# Designing a nanobody against a carrier domain

The target was a carrier domain-containing protein from Actinomycetes.

Target sequence: MSTRTPEEIRESLLTLLGGIKRRDVRAALDDDDNFMRALHLDSLDAVELTVQLGAEFGFEFGTEDEDLDALQSLSALTALVAKRAAA

Starting nanobody, numbered sequentially along the chain: QVQLVESGGGPVEAGGSLRLSCAASGRLDAADALAWFRQAPGKEREFLSVLIGFGIVTSIADSVKGRFTMSRDPAKITVYLQMNGLKPEDTAVYYCAASPEYSRRLLKNPDFYSDWGQGTQVTVSS

Structure prediction before any mutation:
């Protein structure tokens, strides 16, 4: 399918996180923040995030060592998604 | 500060299976790392697995991949280490550990973890 730009991916991630938290998350989150901590994700949010990443971007998330780095920030997650979406 | 208590160790025959539990109490954050290590007699602590984001990401050491699986109960702050195909060289004290932050390079280093359980002994007989 069409390749999304990093900016488009970032916007999709913000929308996805907003859906999980049921609010606009932009006021609570900078690109370099640990979004899990900033948004106070709980265990149900975590399950939903995993499901939504697969549904939105079509790849399995959470099983590779590099996925550990992606959870450190929105910018890191955006970069990982961009990398995997091209596969 | 997190209190960790391991359980589920004991004697087991080679080829057998055990499931270890780590009960965590105190405050956990989605950004906290929870890990399993083991220490065989006369050896350094060896990284086995880590879980972040309440399970959004898990990683398993190559030496035990395919035999060991880390998981958690979504309703609890309990993590598990499922160990299959056990060998005598798996004999060790198994430790659960927690850190309030993580880095891929540092997560395998026991000095990175600030909270540790007392350990549970696993003994695999041939």
């Amino acid at each position: 399918m069409s390749t999304r730009t990093p900016e488009e991916i970032r916007e999709s991630l913000l929308t996805l996180l907003g859906g999980i938290k049921r609010r606009d998350v932009r006021a609570a989150l900078d690109d370099d923040d640990n979004f899990m901590r900033a948004l106070h994700l709980d265990s149900l949010d975590a399950v939903e995030l995993t499901v939504q990443l697969g549904a939105e971007f079509g790849f399995e998330f959470g099983t590779e060592d590099e996925d550990l780095d992606a959870l450190q920030s929105l910018s890191a997650l955006t970069a990982l998604v961009a990398k995997r979406a091209a596969a | 500060q997190v209190q960790l208590v391991e359980s589920g160790g004991g004697p087991v025959e080679a080829g057998g299976s055990l499931r270890l539990s780590c009960a965590a109490s105190g405050r956990l954050d989605a950004a906290d790392a929870l890990a399993w290590f083991r220490q065989a007699p006369g050896k350094e602590r060896e990284f086995l697995s880590v879980l972040i984001g309440f399970g959004i990401v898990t990683s398993i050491a190559d030496s035990v991949k395919g035999r060991f699986t880390m998981s958690r109960d979504p309703a609890k702050i309990t993590v598990y280490l499922q160990m299959n195909g056990l060998k005598p060289e798996d004999t060790a004290v198994y430790y659960c550990a927690a850190s309030p932050e993580y880095s891929r390079r540092l997560l395998k280093n026991p000095d990175f973890y600030s909270d540790w359980g007392q350990g549970t002994q696993v003994t695999v007989s041939s």

All structures, and the effect of every sequence change, were inferred from computational predictions rather than measured.

## The CDR3 loop

The first design carried P100W in the binder's CDR3, replacing a proline that only grazed the target's R37. The predicted effect on binding was detrimental, and the parent, the best design so far, was kept. The variant could not be placed reliably on the target, so no contacts explained the loss. Tryptophan may have been too bulky, or the loop may have needed proline's rigidity.

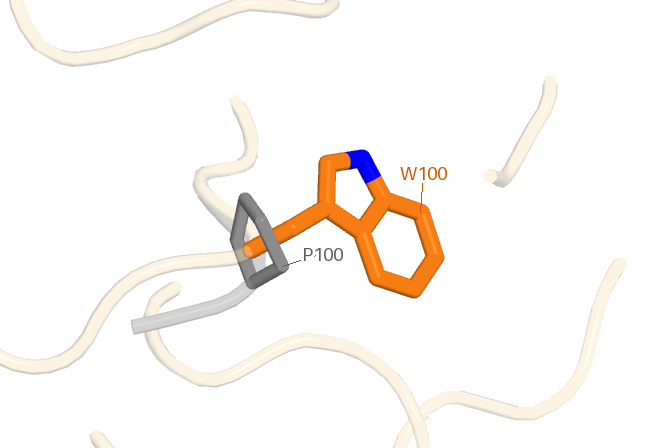
P100W laid onto the parent's pose, with the old side chain gray and the new one orange; target residues, blue elsewhere, are too distant to be drawn. Each close-up shows one of several predicted models, with close polar atoms joined by dashes; the text counts only contacts that most of the models share.

R104H changed a CDR3 arginine that lay against the target's D65 and formed a salt bridge with D69. Grafting it onto the parent left the modelled grip about the same, and it was not adopted. Histidine hydrogen-bonded to the target's D69 and touched L68, while the binder's K108 lost its salt bridge to D65. Neither charge pair seemed essential.

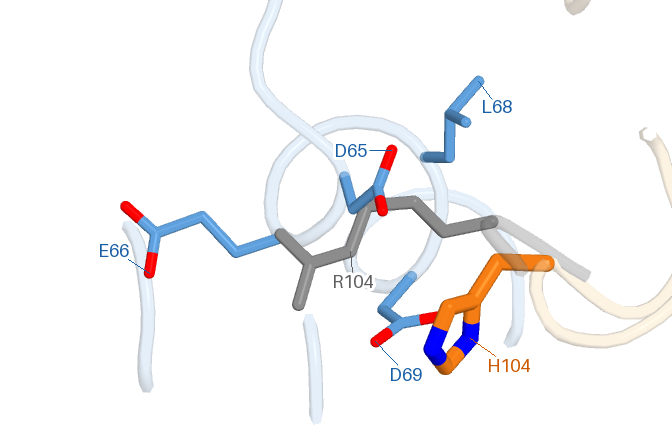
R104H beside target residues D65, E66, L68 and D69.

## CDR2 and the edge of CDR1

V57I enlarged a CDR2 valine nestled among the target's F61, G62, D67, L68 and L71. The binder with V57I was predicted to roughly match the parent, which stayed in place. Isoleucine kept those neighbors except G62, but some contacts elsewhere disappeared, including that of the binder's I52 with the target's L68. This largely hydrophobic site apparently tolerated an extra carbon without rewarding it.

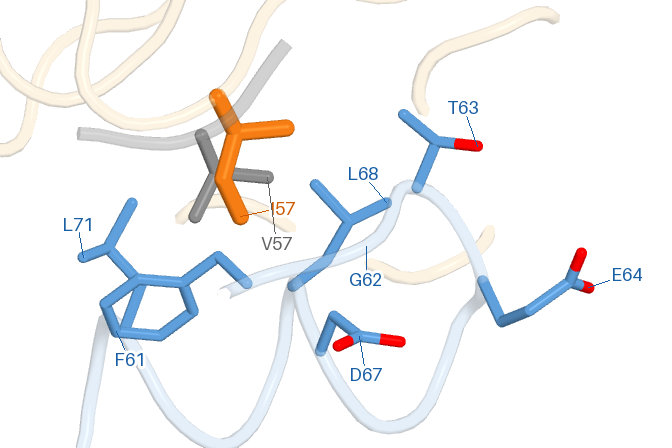
V57I among target residues including F61, G62, D67, L68 and L71.

In CDR1, D32S removed a negative charge that sat just within reach of the target's R37. Its computed effect was essentially neutral, and it was set aside. Serine made no consistent contact with the target, suggesting that the aspartate had contributed little despite the opposite charge nearby.

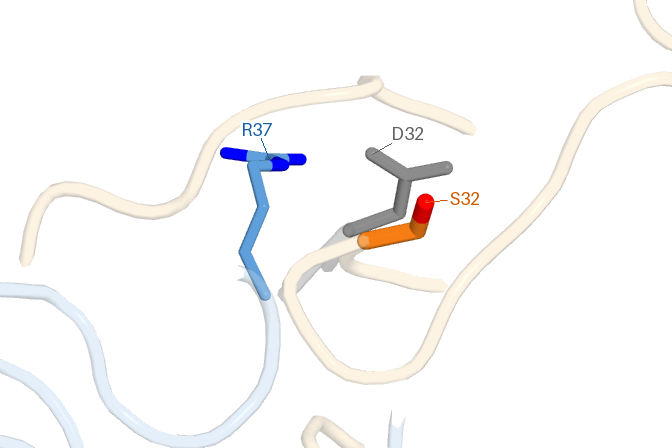
D32S near the target's R37.

T58Q altered a CDR2 threonine whose backbone hydrogen-bonded to the backbone of the target's G62. Adding it left the predicted hold much as it was, so threonine remained. Glutamine only brushed the target's T63 and the backbone bond was gone, which implied that the interface could manage without it.

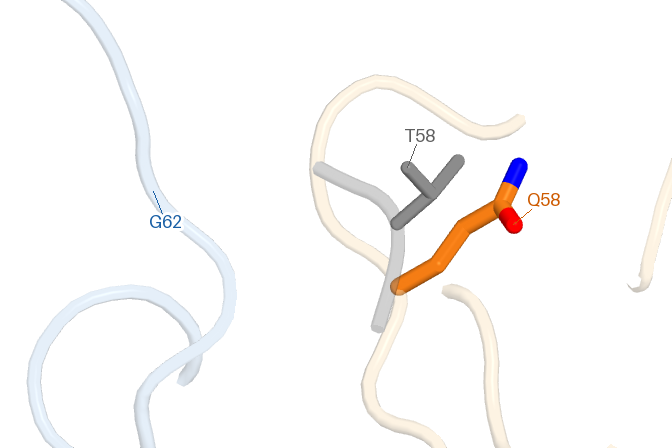
T58Q beside the target's G62.

Next along CDR2, S59L replaced a serine that hydrogen-bonded to the target's D65. This design was predicted to outbind the parent by a wide margin and became the new parent. Leucine lay along the target's T63, E64 and D65. Elsewhere, the binder's I56 reached the target's L49, and its Y102 gained contact with L68 and a hydrogen bond to N34, although K108 lost its salt bridge.

Even polar and acidic residues offer carbon atoms for a nonpolar side chain to rest on. Covering them, and perhaps seating the neighboring residues better, was probably worth more than a hydrogen bond for which water could compete.

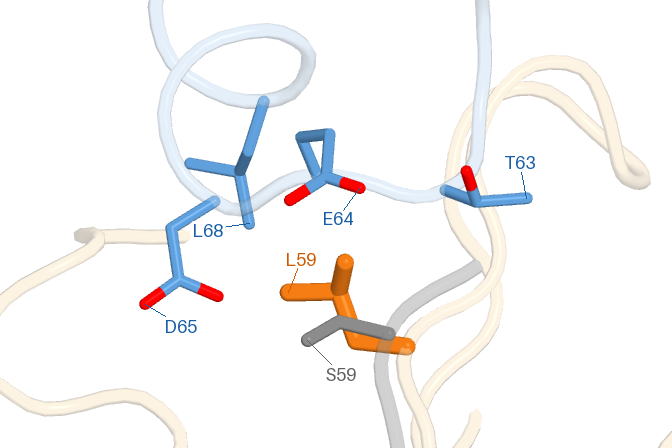
S59L with target residues T63, E64, D65 and L68.

## CDR3 against the target's D65–Q72 helix

L107I changed the shape of a CDR3 side chain that rested on the target's L68. The effect on predicted binding was favorable, and the substitution was carried forward with S59L. Isoleucine still touched L68, which the binder's L59 now reached as well. The binder's R104 also met the target's E66, and K108 regained its salt bridge to D65. Branching closer to the backbone may have helped the surrounding side chains settle against the helix.

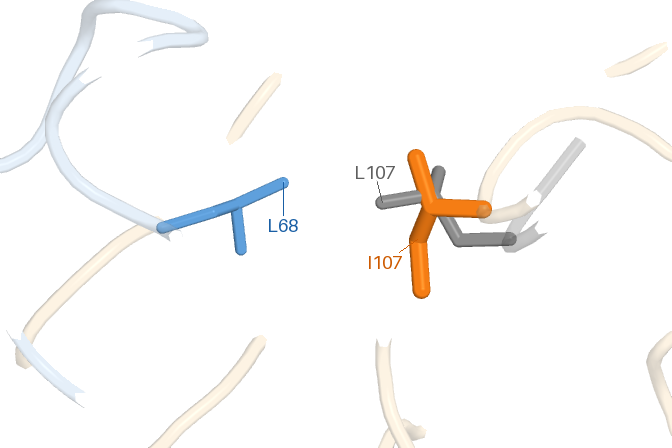
L107I against the target's L68.

Y102D replaced a CDR3 tyrosine that contacted the target's M36, L68, L71 and Q72. It also hydrogen-bonded to N34, to the backbone of L71 and, through its own backbone, to Q72. Grafting on Y102D greatly loosened the modelled grip, and tyrosine was retained. Aspartate still bonded to N34 and gained a salt bridge with the target's R37, but the hydrophobic contacts vanished, and the binder's R104 lost its packing against the helix. A new charge pair apparently could not replace the broad surface of an aromatic ring.

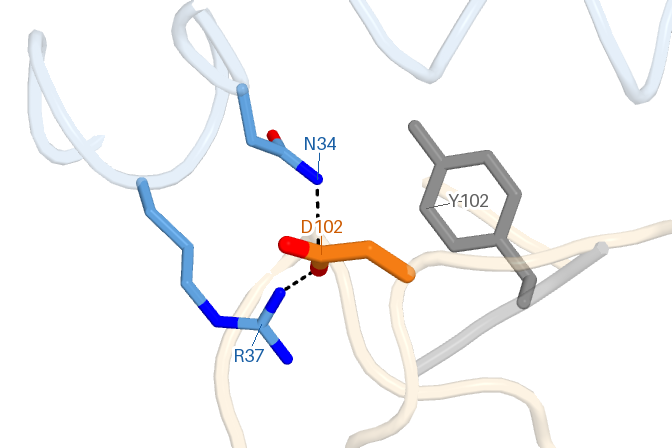
Y102D with target residues N34 and R37, the parent laid onto the new pose.

## The surface facing CDR1 and CDR2

One design combined D29S in CDR1 with F54S in CDR2. The binder's D29 had formed a salt bridge with the target's R37, while F54 had leaned on D42 and S43. The design fell far short of the parent in predicted binding and was dropped. S29 hardly reached R37, S54 touched only S43, and the binder's A30 lost the target's M36. Losing either the charge or the ring could have been responsible, since neither substitution was tried alone.

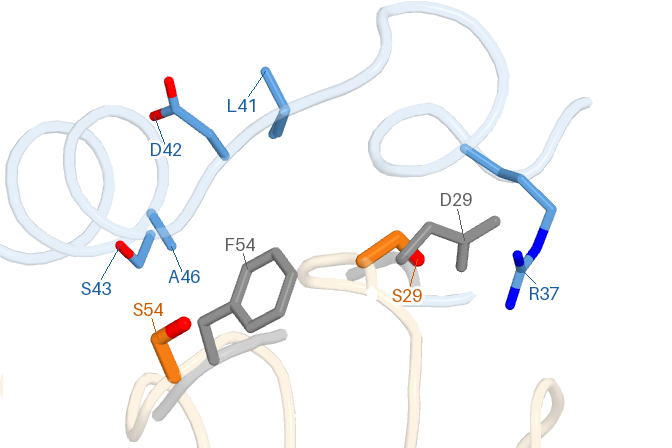
D29S and F54S with target residues R37, L41, D42, S43 and A46.

I56F and V57T came together in CDR2. I56 had touched the target's A46, L49, F61 and L71, and V57 the overlapping patch around F61, L68 and L71. Their computed effect was strongly detrimental, and neither was kept. No dependable binding arrangement emerged, so the cause stayed uncertain. The ring may have crowded the site, or threonine's hydroxyl may have been ill suited to nonpolar surroundings.

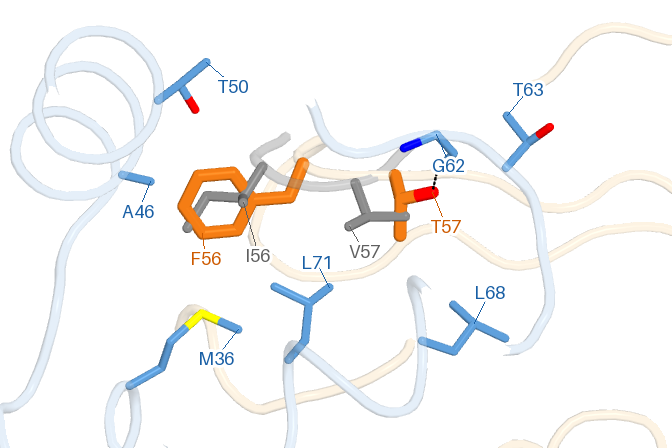
I56F and V57T with target residues including M36, A46, T50, L68 and L71.

T58N returned to the binder's threonine that paired, backbone to backbone, with the target's G62. Introducing it left the expected grip about the same, and the parent stood. Asparagine preserved the bond, consistent with a position where the side chain mattered little.

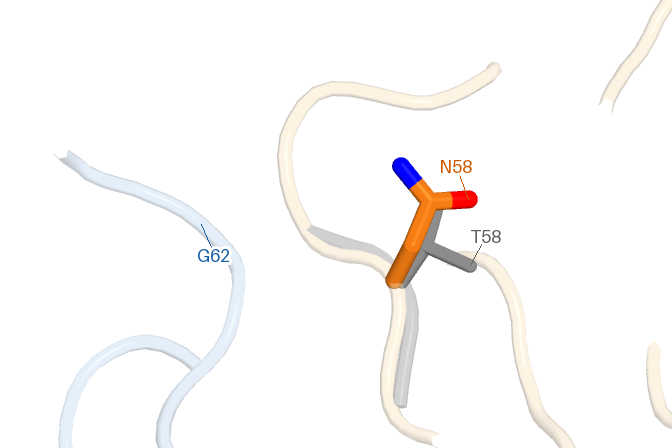
T58N beside the target's G62.

I52V and I56L reshaped the aliphatic surface of CDR2. I52 had contacted the target's L68 and L71, and I56 its A46, L49, F61 and L71. The binder with both was predicted to outbind the parent and took its place. The smaller V52 kept the same partners, while L56 exchanged F61 for the target's T50. A better fit of shape seemed the likely reason, though the gain could not be assigned to either substitution.

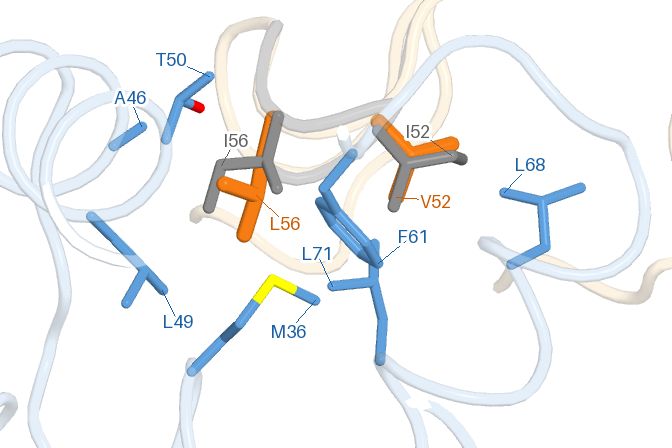
I52V and I56L among target residues including A46, L49, T50, F61, L68 and L71.

## The acidic stretch and the neighboring hydrophobic patch

R104F put an aromatic ring in place of the CDR3 arginine, which now lay along the target's D65 and E66 and formed a salt bridge with D69. The predicted effect was detrimental, so arginine stayed. Phenylalanine touched D65 and bonded to D69 through its backbone, but lost E66 and the salt bridge. Since histidine had been tolerated in an earlier parent, the trouble may have been the fit of a large nonpolar ring more than the missing charge.

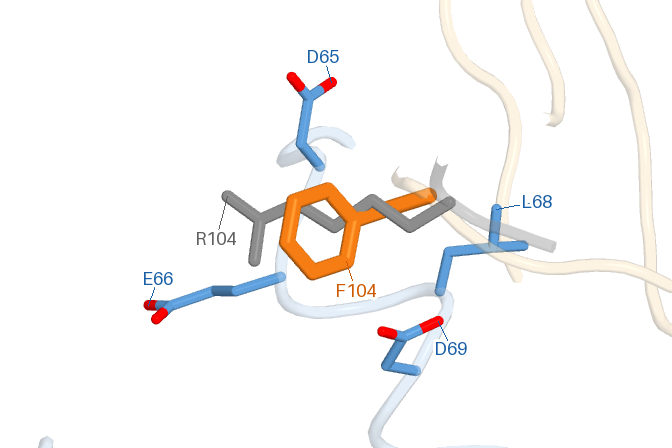
R104F with target residues D65, E66, L68 and D69.

G53K and L59Y enlarged two CDR2 residues. G53 had only skimmed the target's M36 and A46, whereas L59 had covered T63, E64, D65 and L68. Grafting the pair onto the parent sharply weakened its modelled hold, and both were discarded. The nanobody adopted a different pose, with K53 at the fringe of the target's T63 and Y59 against S43 and L44. One or both of the larger side chains probably did not fit the original arrangement.

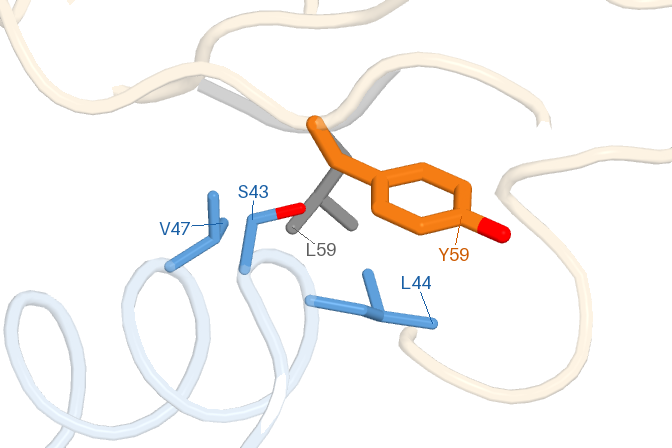
L59Y with target residues S43, L44 and V47, the parent laid onto the new pose.

L56F changed only the CDR2 leucine seated against the target's A46, L49, T50 and L71. This design was predicted to underperform the parent by a large margin, and leucine was kept. The ring gave up A46 and T50 and reached the target's F35, M36, L53 and F61. Meanwhile, the binder's A31, V57 and Y102 lost their respective links to the target's R37, F61 and N34. Accommodating the ring seemed to disturb the wider interface, a cost that may also have affected the earlier I56F design.

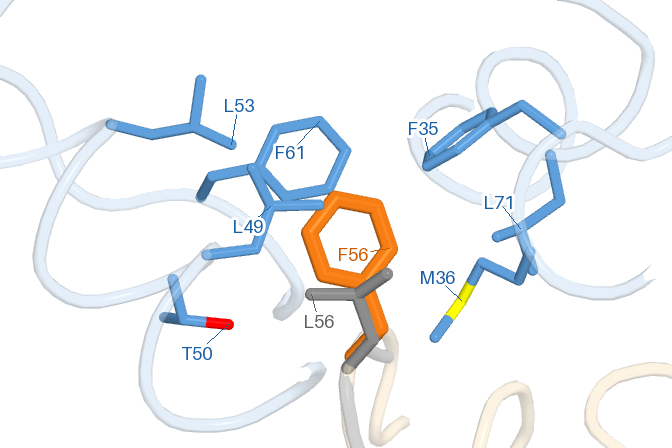
L56F among target residues F35, M36, L49, T50, L53, F61 and L71.

R104I again replaced the CDR3 arginine that faced the target's D65, E66 and D69. Its effect on computed binding was about neutral, and it was not taken forward. Isoleucine contacted the target's D65, L68 and D69, with a backbone hydrogen bond to D69. Like histidine, and unlike phenylalanine, it rested against both L68 and D69, which may have compensated for the salt bridge.

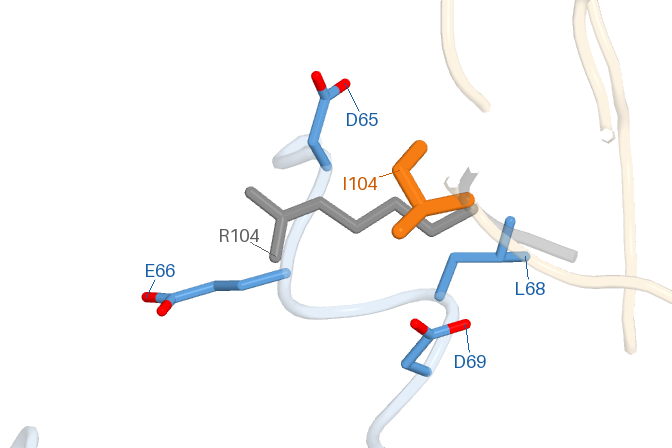
R104I beside target residues D65, E66, L68 and D69.

F54N was paired with T58Y in CDR2. F54 had covered the target's L41, D42 and S43, and T58 had made the backbone bond to G62. Adding the pair greatly loosened the predicted grip, so the parent was unchanged. N54 still touched D42 and S43 and hydrogen-bonded to the backbone of L41, while Y58 kept the bond to G62. Loss of the F54 ring was a plausible cause, as position 58 had accepted other residues, but a penalty from the bulky tyrosine could not be excluded.

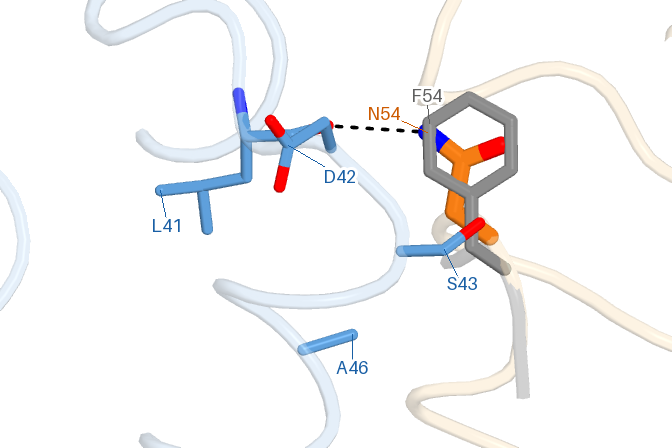
F54N with target residues L41, D42, S43 and A46.

## The interface as a whole

The best design carried I52V, I56L, S59L and L107I. It was predicted to bind far better than the starting nanobody, and its interface was modelled with confidence.

Final sequence: QVQLVESGGGPVEAGGSLRLSCAASGRLDAADALAWFRQAPGKEREFLSVLVGFGLVTLIADSVKGRFTMSRDPAKITVYLQMNGLKPEDTAVYYCAASPEYSRRLIKNPDFYSDWGQGTQVTVSS

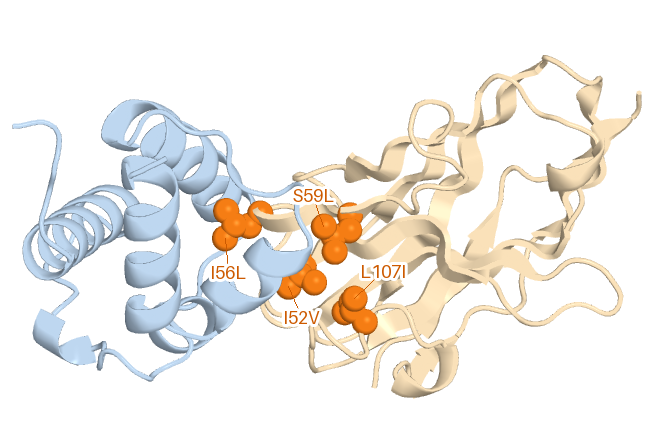
The final complex, with the target pale blue, the binder pale orange and the side chains that differ from the start shown as orange spheres.

The predictions favored aliphatic side chains of moderate size on the target's hydrophobic surface. The binder's V52, V57 and I107 gathered around the target's L68, and L56 lay against A46, L49, T50 and L71. The clearest gain came from leucine at binder position 59, along the target's T63 to D65. Tyrosine was favored at binder position 102, where it combined packing with hydrogen bonds. Phenylalanine at 54 also appeared worth keeping, although that evidence came only from paired substitutions.

Charge pairing was a weaker guide. Binder position 104 accepted arginine, histidine or isoleucine, and the K108 salt bridge could be lost without an evident penalty. Position 58 accepted threonine, asparagine or glutamine.

The predictions disfavored tryptophan at binder position 100, phenylalanine at 56 or 104, and aspartate at 102, as well as G53K combined with L59Y. Overall, they favored keeping the existing aromatic contacts and refining the aliphatic fit around them, without adding large rings.